Antibody design against a Bacillaceae heavy-metal-associated domain

A tryptophan in a loop, with acidic side chains nearby, marks the site that this antibody Fv covers on a heavy-metal-associated domain-containing protein from Bacillaceae. All structures and outcomes here come from models, and none has been checked by experiment.

Target: MLTRRRIKLEKRVVKLEGMTNEQDAVKIQSALNDVWGVRQVHVSLQKQLATLSFNEDAASYEDFLQAIKDTGFTIETSNQ

Starting design: VH: QVQLVQSGAEVKKPGASVKVSCKASGYDFLLSTIHWVRQAPGQRPEWMGWIHPKDGETKYSQKFQDRVNLTRDTSASTVFMELINLRFEDTAIYYCIRVSGGNPWGQGTLVTVSS VL: EIVLTQSPLSLPVTLGQPASISCRSSQDYLDDDGFNYINWFQQRPGQSPRRLIYKLSNRDSGVPDRFSGSGSGTDFTLRISRVEAEDIGVYYCMQVFYWPPTFGQGTRLEIK

Backbone model:
């Protein structure tokens, strides 16, 4: 009989700078979804932030910061 | 313009070890986890482990944990996968993978184990 | 460790016709928010794998809309609505929900 296992998810909020339109938010959401182990991603243009959850066995918070940096958008230094 | 460039093909005897390098460029090497996957001929891909370059933290597949060692040289932006006590079934193409930015894969390193 | 079982392992198709590839997981994703974290990869001859679909049904950038993913529970499907010559290759389902990541056996898409 298979035993189901819980996955411990880490939840983080990343503060952003410089999104000006929904295309920017879509680009960031796509980049965050590239990271293995990611779960939920929500990017808010209005609030200039992204919320995300992920499997901490698969990725670190820094992987998501790098994914955002890959798009050319600035993250706030307070995230670090 | 993220690039992962791996060292060249290797031929090894059973019982030897191999160390495959993966040099990263085009991003902040310290921020992104590098994973290793191998694909033996006619087999499904197998995940081997990952390393976080900033602190050298690693996680290994249970299958490989006694034989694989992942390390990095931060000054060279390079990660290394060492596999010891090689067996014939370790013949495979070994890939390093960055898990963000479209999941770029290295070009692969063929390791052949033959007597 | 999660076992993913693909069928068929070899899929001959006629150009312009639809194709479907099944992937069945040995375990569902019960303790999560109910999302299905199945990815699909394409490996063309002599190339590294390329991701097509993530999180069950989301196409990656640059992937044609003729590719779609669907499924629920333990049963997942990759569908190509109209097969083109460039679609030849091996297709893998992959899960990254439970650690470690695991892949299906692959399905070879061929022109008949």
């Amino acid at each position: 009989m298979l035993t189901r296992r819980r996955i411990k998810l880490e939840k983080r909020v990343v503060k952003l700078e410089g999104m000006t339109n929904e295309q920017d938010a879509v680009k960031i959401q796509s980049a965050l979804n590239d990271v293995w182990g990611v779960r939920q991603v929500h990017v808010s243009l209005q609030k200039q932030l992204a919320t995300l959850s992920f499997n901490e066995d698969a990725a670190s918070y820094e992987d998501f910061l790098q994914a955002i940096k890959d798009t050319g958008f600035t993250i706030e230094t307070s995230n670090q | 313009q993220v690039q992962l460039v791996q060292s060249g093909a290797e031929v090894k005897k059973p019982g030897a070890s191999v160390k495959v390098s993966c040099k990263a460029s085009g991003y902040d090497f310290l921020l992104s986890t590098i994973h290793w996957v191998r694909q033996a001929p006619g087999q499904r891909p197998e995940w081997m482990g990952w390393i976080h370059p900033k602190d050298g933290e690693t996680k290994y597949s249970q299958k490989f944990q006694d034989r694989v060692n992942l390390t990095r040289d931060t000054s060279a932006s390079t990660v290394f996968m060492e596999l010891i006590n090689l067996r014939f079934e370790d013949t495979a193409i070994y890939y390093c993978i960055r898990v963000s930015g479209g999941n770029p894969w290295g070009q692969g390193t063929l390791v052949t184990v033959s007597s | 460790e999660i076992v993913l079982t693909q069928s068929p392992l070899s899929l001959p198709v006629t150009l312009g016709q639809p194709a479907s590839i099944s992937c069945r997981s040995s375990q569902d994703y019960l303790d999560d928010d109910g999302f299905n974290y199945i990815n699909w990869f394409q490996q063309r001859p002599g190339q590294s794998p390329r991701r097509l679909i993530y999180k069950l049904s989301n196409r990656d950038s640059g992937v044609p809309d003729r590719f779609s993913g669907s499924g629920s529970g333990t049963d997942f499907t990759l569908r190509i609505s109209r097969v083109e010559a460039e679609d030849i290759g091996v297709y893998y389902c992959m899960q990254v929900f439970y650690w470690p990541p695991t892949f299906g056996q692959g399905t070879r898409l061929e022109i008949k």

Antibody residues carry H: or L: for the heavy or light chain, target residues have no prefix, and numbering is sequential along each chain. At the start, both chains surround the tryptophan, W36. The heavy chain also covers the helix from E62 to D70, while the light chain reaches N33, R39 and the N-terminal stretch. Each variant is built on and compared with the working design, the best so far.

L:Q27E/L30E/D31Y changes CDR-L1, where L:Q27 grazes R5, L:L30 rests against R4 and L:D31 brushes R6. Predicted binding is essentially unchanged, and the starting design stays. L:E27 forms a salt bridge with R5, but L:E30 gives up R4 and L:Y31 finds no lasting partner. The new charge pair may simply offset the lost packing.

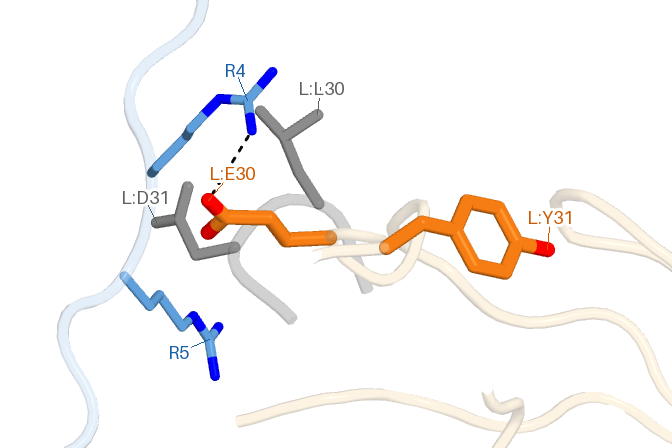
L:D31Y and L:L30E near R4 and R5, with the old binder laid onto the new pose, old side chains gray, new ones orange and target residues blue. The close-ups each come from a single predicted structure, whose polar contacts are dashed; the discussion ignores those that don't recur across predictions.

H:P53S/N103V replaces a CDR-H2 proline that makes no regular target contact and a CDR-H3 asparagine that hydrogen-bonds to W36 and the D34 backbone. Predicted binding is improved, and this becomes the working design. Neither new residue holds onto the target, but H:T33 gains a hydrogen bond to S60 and L:R51 one to the D34 backbone. The benefit may be indirect, through loop positioning, and cannot be assigned to either mutation.

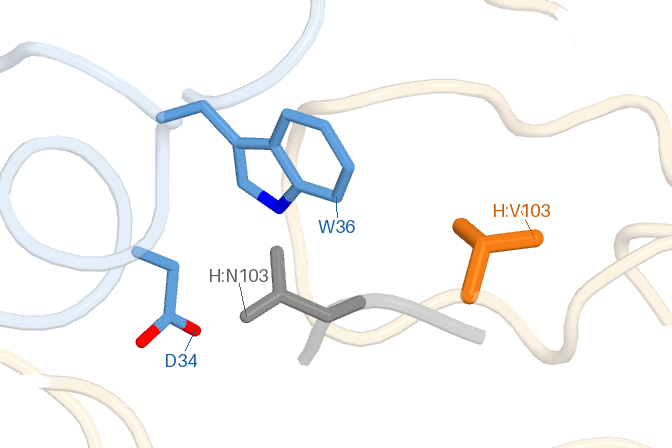
H:N103V with D34 and W36.

In L:Q27D/D33Q, the glutamine being replaced skims T3, R4 and R5, and the aspartate pairs with R39. The calculation shows no clear preference, so neither mutation is kept. L:D27 bridges to R5, while L:Q33 lies against Q40 without the R39 pairing, which looks like an even trade of salt bridges.

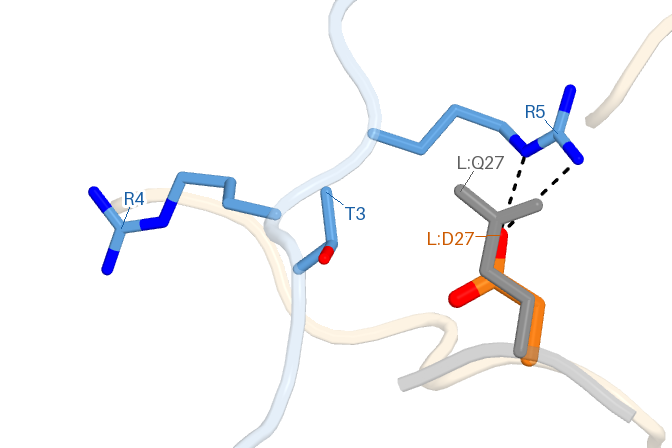
L:Q27D with T3, R4 and R5.

H:V99R/G101Y alters CDR-H3, where H:V99 sits against W36 and D63 and bonds to W36 backbone to backbone, and H:G101 lightly touches D34. The result is a large predicted loss, and the pair is dropped. H:R99 keeps the backbone bond and reaches D70, but H:Y101 takes over the packing against W36. The H:T33 bond to S60 and the H:K54 salt bridge to E62 disappear, suggesting that the added bulk displaces the other heavy-chain loops.

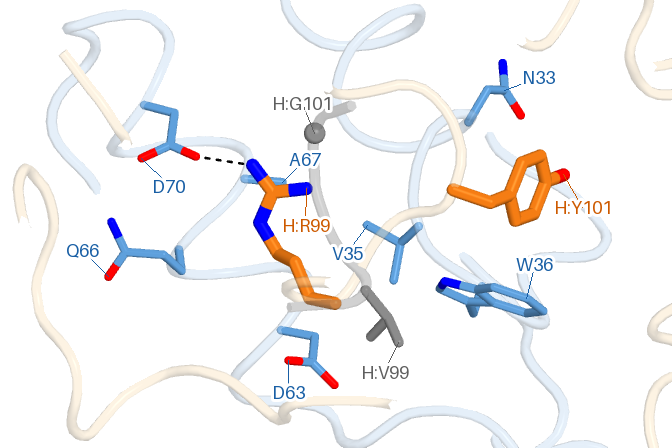
H:V99R and H:G101Y among target residues including W36, D63, A67 and D70.

H:V103D/L:W99M exchanges a valine with no persistent contact and a CDR-L3 tryptophan lying against D57. The modelled interaction is about as strong as before, and the working design stays. L:M99 touches both D57 and A58. H:D103 hydrogen-bonds to W36 but brings a negative charge close to D34, and L:D33 loses its bridge to R39, so gains and costs may cancel.

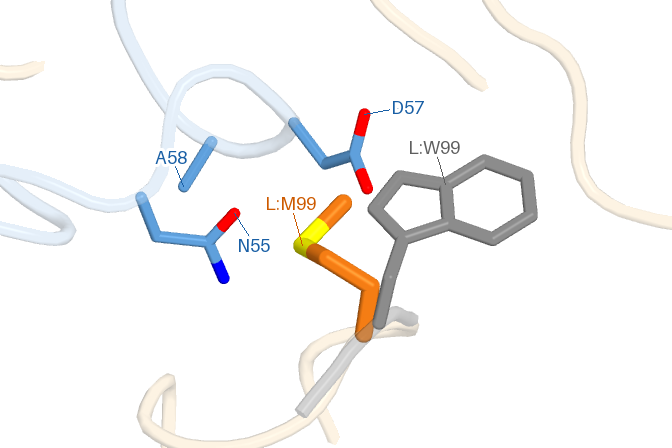
L:W99M with N55, D57 and A58.

L:Y37E/K55Q removes a tyrosine that leans on R39 and a CDR-L2 lysine that touches V38 and hydrogen-bonds to N33 and the R39 backbone. Predicted binding hardly moves, and the variant is set aside. L:E37 only grazes V38, L:Q55 bonds to the N33 backbone, and L:F97 gains a backbone-mediated bond to R39. This patch seems to accept alternative arrangements.

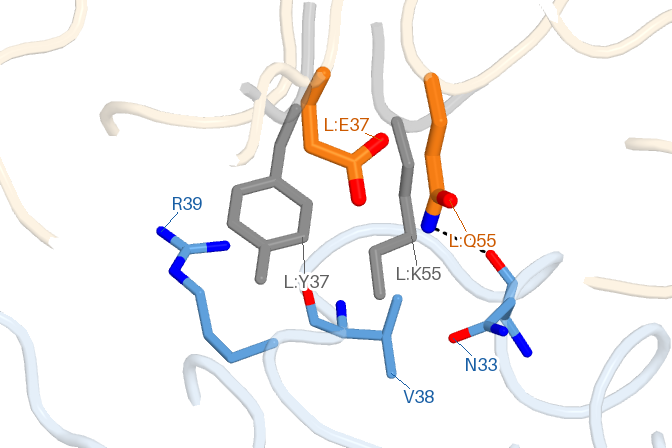
L:K55Q and L:Y37E with N33, V38 and R39.

H:H52Y/L:Y54N changes a CDR-H2 histidine that touches S60 and hydrogen-bonds to E62, along with a framework tyrosine covering N33 and D34. The calculation strongly disfavors the pair, which is discarded. H:Y52 touches E62 without bonding to it, and L:N54 scarcely reaches N33. The H:T33 bond to S60 and the H:K54 bridge to E62 also go. Either mutation could be responsible.

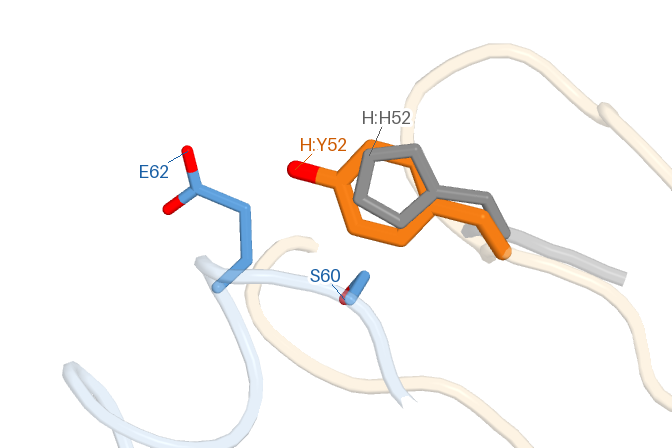
H:H52Y with S60 and E62.

H:H52Y/L:W99Y combines the same replacement of the histidine at S60 and E62 with a change to the tryptophan beside D57. Predicted binding is sharply reduced, and neither is retained. L:Y99 touches D57 and A58, but the same links to S60 and E62 vanish, as does the H:K59 bridge to D57. H:Y52, common to both variants, is the likely cause: its larger ring may crowd this polar cluster.

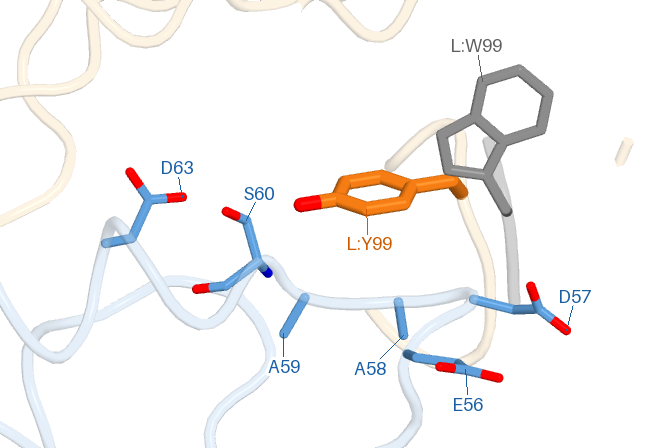
L:W99Y near target residues including D57, A58 and S60, with the old binder laid onto the new pose.

H:V99R/S100W replaces the valine against W36 and D63 and the adjacent serine, which touches D63. This is predicted to weaken binding and is not adopted. H:R99 shifts toward D34, V35 and A67 and loses the backbone bond to W36, while H:W100 meets W36 and the D34 backbone. The S60 bond and E62 bridge are again lost. Crowding is plausible, although both H:V99R variants also enlarge a neighbor, so arginine alone cannot be blamed.

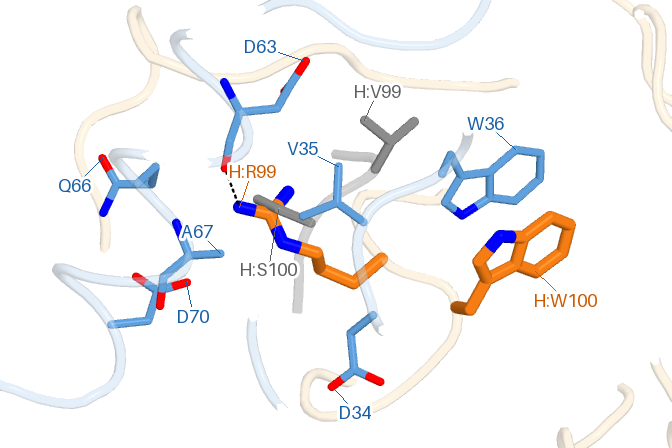
H:V99R and H:S100W among target residues including D34, V35, W36 and A67.

H:L31S/I97F involves a CDR-H1 leucine spanning E62, L65, Q66 and K69 and an isoleucine next to W36. The modelled interaction gets much weaker, and the working design stands. H:S31 reaches only Q66, and the H:D28 backbone bond to Q66 is lost. H:F97 still touches W36, but H:H35 no longer does. Reduced helix coverage and crowding around the tryptophan could both contribute.

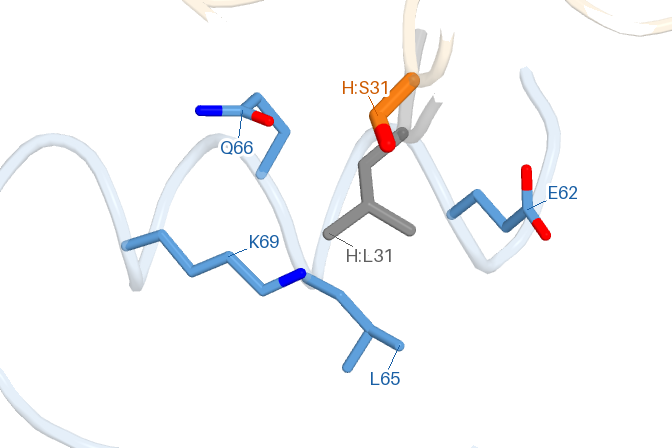
H:L31S with E62, L65, Q66 and K69.

H:H52N/L:V96P changes the histidine at S60 and E62 and a CDR-L3 valine touching W36. The calculation favors this pair, which joins the working design. H:N52 keeps a hydrogen bond to E62, consistent with a compact polar residue fitting where tyrosine does not. L:P96 stays against W36 and adds a backbone bond to G37, while L:F97 gains packing against L9 and N55. Proline may hold the loop in a suitable shape, though its contribution is not isolated.

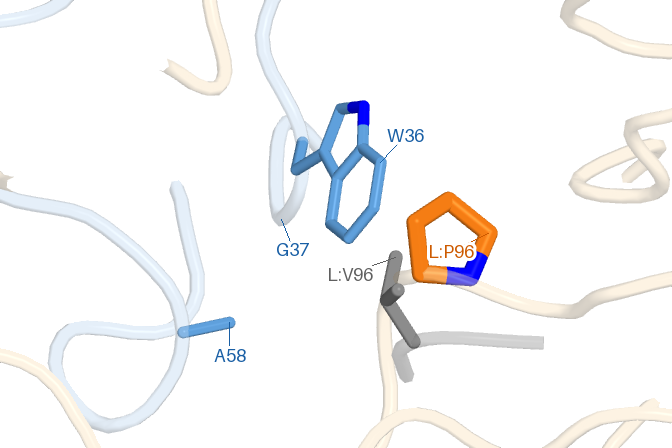
L:V96P with W36, G37 and A58.

H:T33Y/L:F97I replaces a threonine that bonds to D63 through both side chain and backbone, and a phenylalanine nestled among L9, G37, V38, R39 and N55. Predicted binding is reduced, so both original residues stay. H:Y33 extends to the E56 backbone and A58 through S60 but loses the side-chain bond to D63, and H:N52 releases E62. L:I97 packs only against I7 and R39. Broader reach by the tyrosine apparently fails to repay these losses.

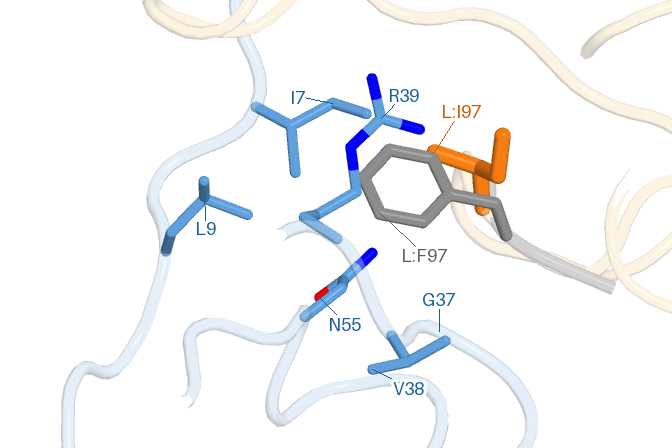
L:F97I with I7, L9, G37, V38, R39 and N55.

H:D28F/G102P swaps out an aspartate that pairs with K69 and bonds through its backbone to Q66, plus a glycine grazing D34. The outcome is a predicted loss, and the variant is left behind. H:F28 keeps the backbone bond and lies against K69 but cannot match its charge. H:P102 still only grazes D34. The missing salt bridge or a stiffer CDR-H3 may be responsible.

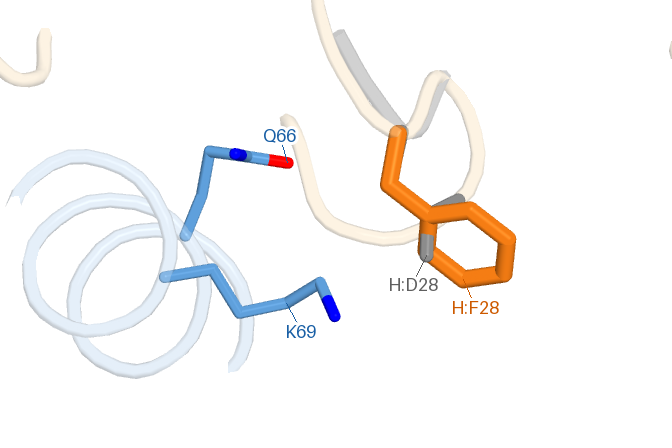
H:D28F with Q66 and K69.

L:Y37N/W99M/P101A changes residues that rest against R39, D57 and W36, respectively. The modelled interaction gets stronger, and all three mutations are carried forward. L:N37 hydrogen-bonds to the V38 backbone, L:M99 touches D57 and A58, and L:A101 remains against W36. H:K59 also gains a bond to the E56 backbone. Smaller side chains may let the Fv settle closer, but credit belongs to the set, especially as L:W99M earlier appeared in a neutral variant.

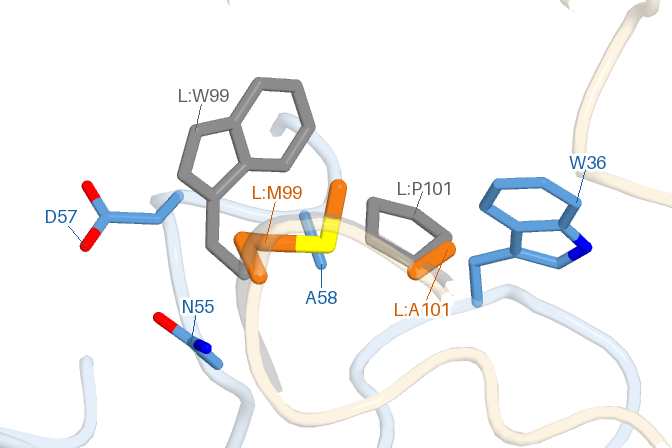
L:W99M and L:P101A with W36, N55, D57 and A58.

H:K54N/L:K55R replaces two lysines, one paired with E62 and the other bonded to N33 and the R39 backbone. Predicted binding stays about level, and the lysines remain. H:N54 makes only slight contact with E62, and L:R55 lies against N33 and V38 without the hydrogen bonds. The contacts do not explain this tolerance, but it suggests that losing the E62 bridge is not enough to account for the earlier losses.

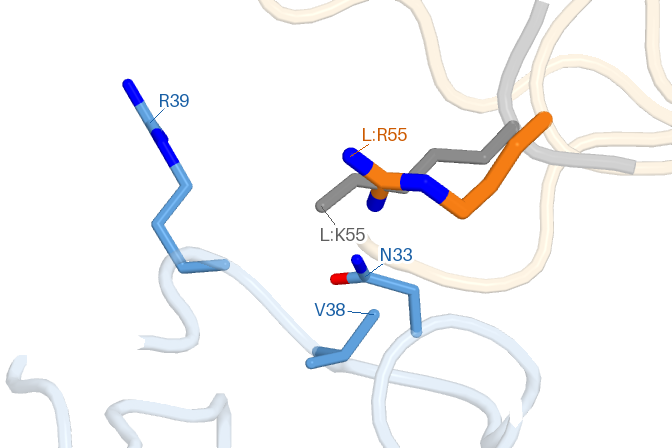
L:K55R with N33, V38 and R39.

H:L31Y/S100M enlarges the leucine spanning E62, L65, Q66 and K69 and a serine that skims V35, D63, Q66 and A67. The pair is disfavored by the calculation and is not kept. H:Y31 covers the same residues as leucine, and H:M100 makes fuller contact with the serine's neighbors. The contacts offer no clear explanation, though the extra bulk could strain the fit.

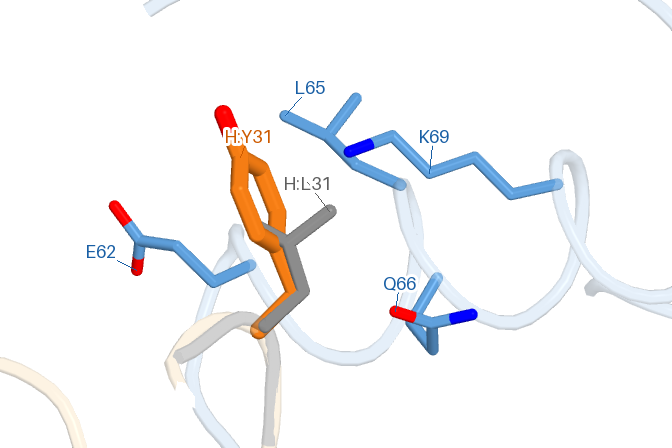
H:L31Y with E62, L65, Q66 and K69.

The best design overall carries H:H52N/P53S/N103V and L:Y37N/V96P/W99M/P101A. Its predicted binding is much improved over the start, and its interface is modelled with confidence.

Final design: VH: QVQLVQSGAEVKKPGASVKVSCKASGYDFLLSTIHWVRQAPGQRPEWMGWINSKDGETKYSQKFQDRVNLTRDTSASTVFMELINLRFEDTAIYYCIRVSGGVPWGQGTLVTVSS VL: EIVLTQSPLSLPVTLGQPASISCRSSQDYLDDDGFNNINWFQQRPGQSPRRLIYKLSNRDSGVPDRFSGSGSGTDFTLRISRVEAEDIGVYYCMQPFYMPATFGQGTRLEIK

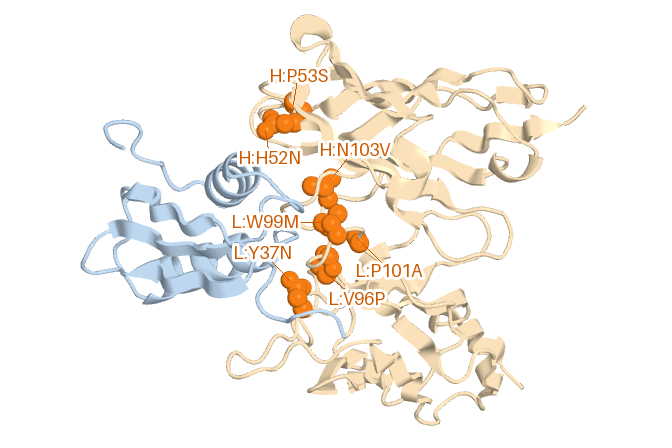
The whole final complex, with the target pale blue, the binder pale orange and side chains that differ from the start shown as orange spheres.

The predictions favor enclosing W36 with H:H35 and modest nonpolar side chains at H:V99, L:M94, L:P96 and L:A101, with backbone bonds to W36, G37 and V38. Beside this, they favor an aromatic L:F97 reaching from L9 to R39 and N55. Along the target helix, they favor leucine at H:31, a small hydrogen-bonding H:T33 at D63, and complementary charges, H:D28 for K69 and H:R98 for D70. H:K59 supplies the same for D57. Position H:52 appears to suit a compact polar residue, although its bond to E62 is not evident in the final model. These preferences are inferred from mutations made in combination. The changes to avoid are tyrosine at H:52 and added bulk at H:97 or H:99 through H:101, which appear only in variants with predicted losses, while salt bridges to R5 bring no net predicted gain in the variants tried.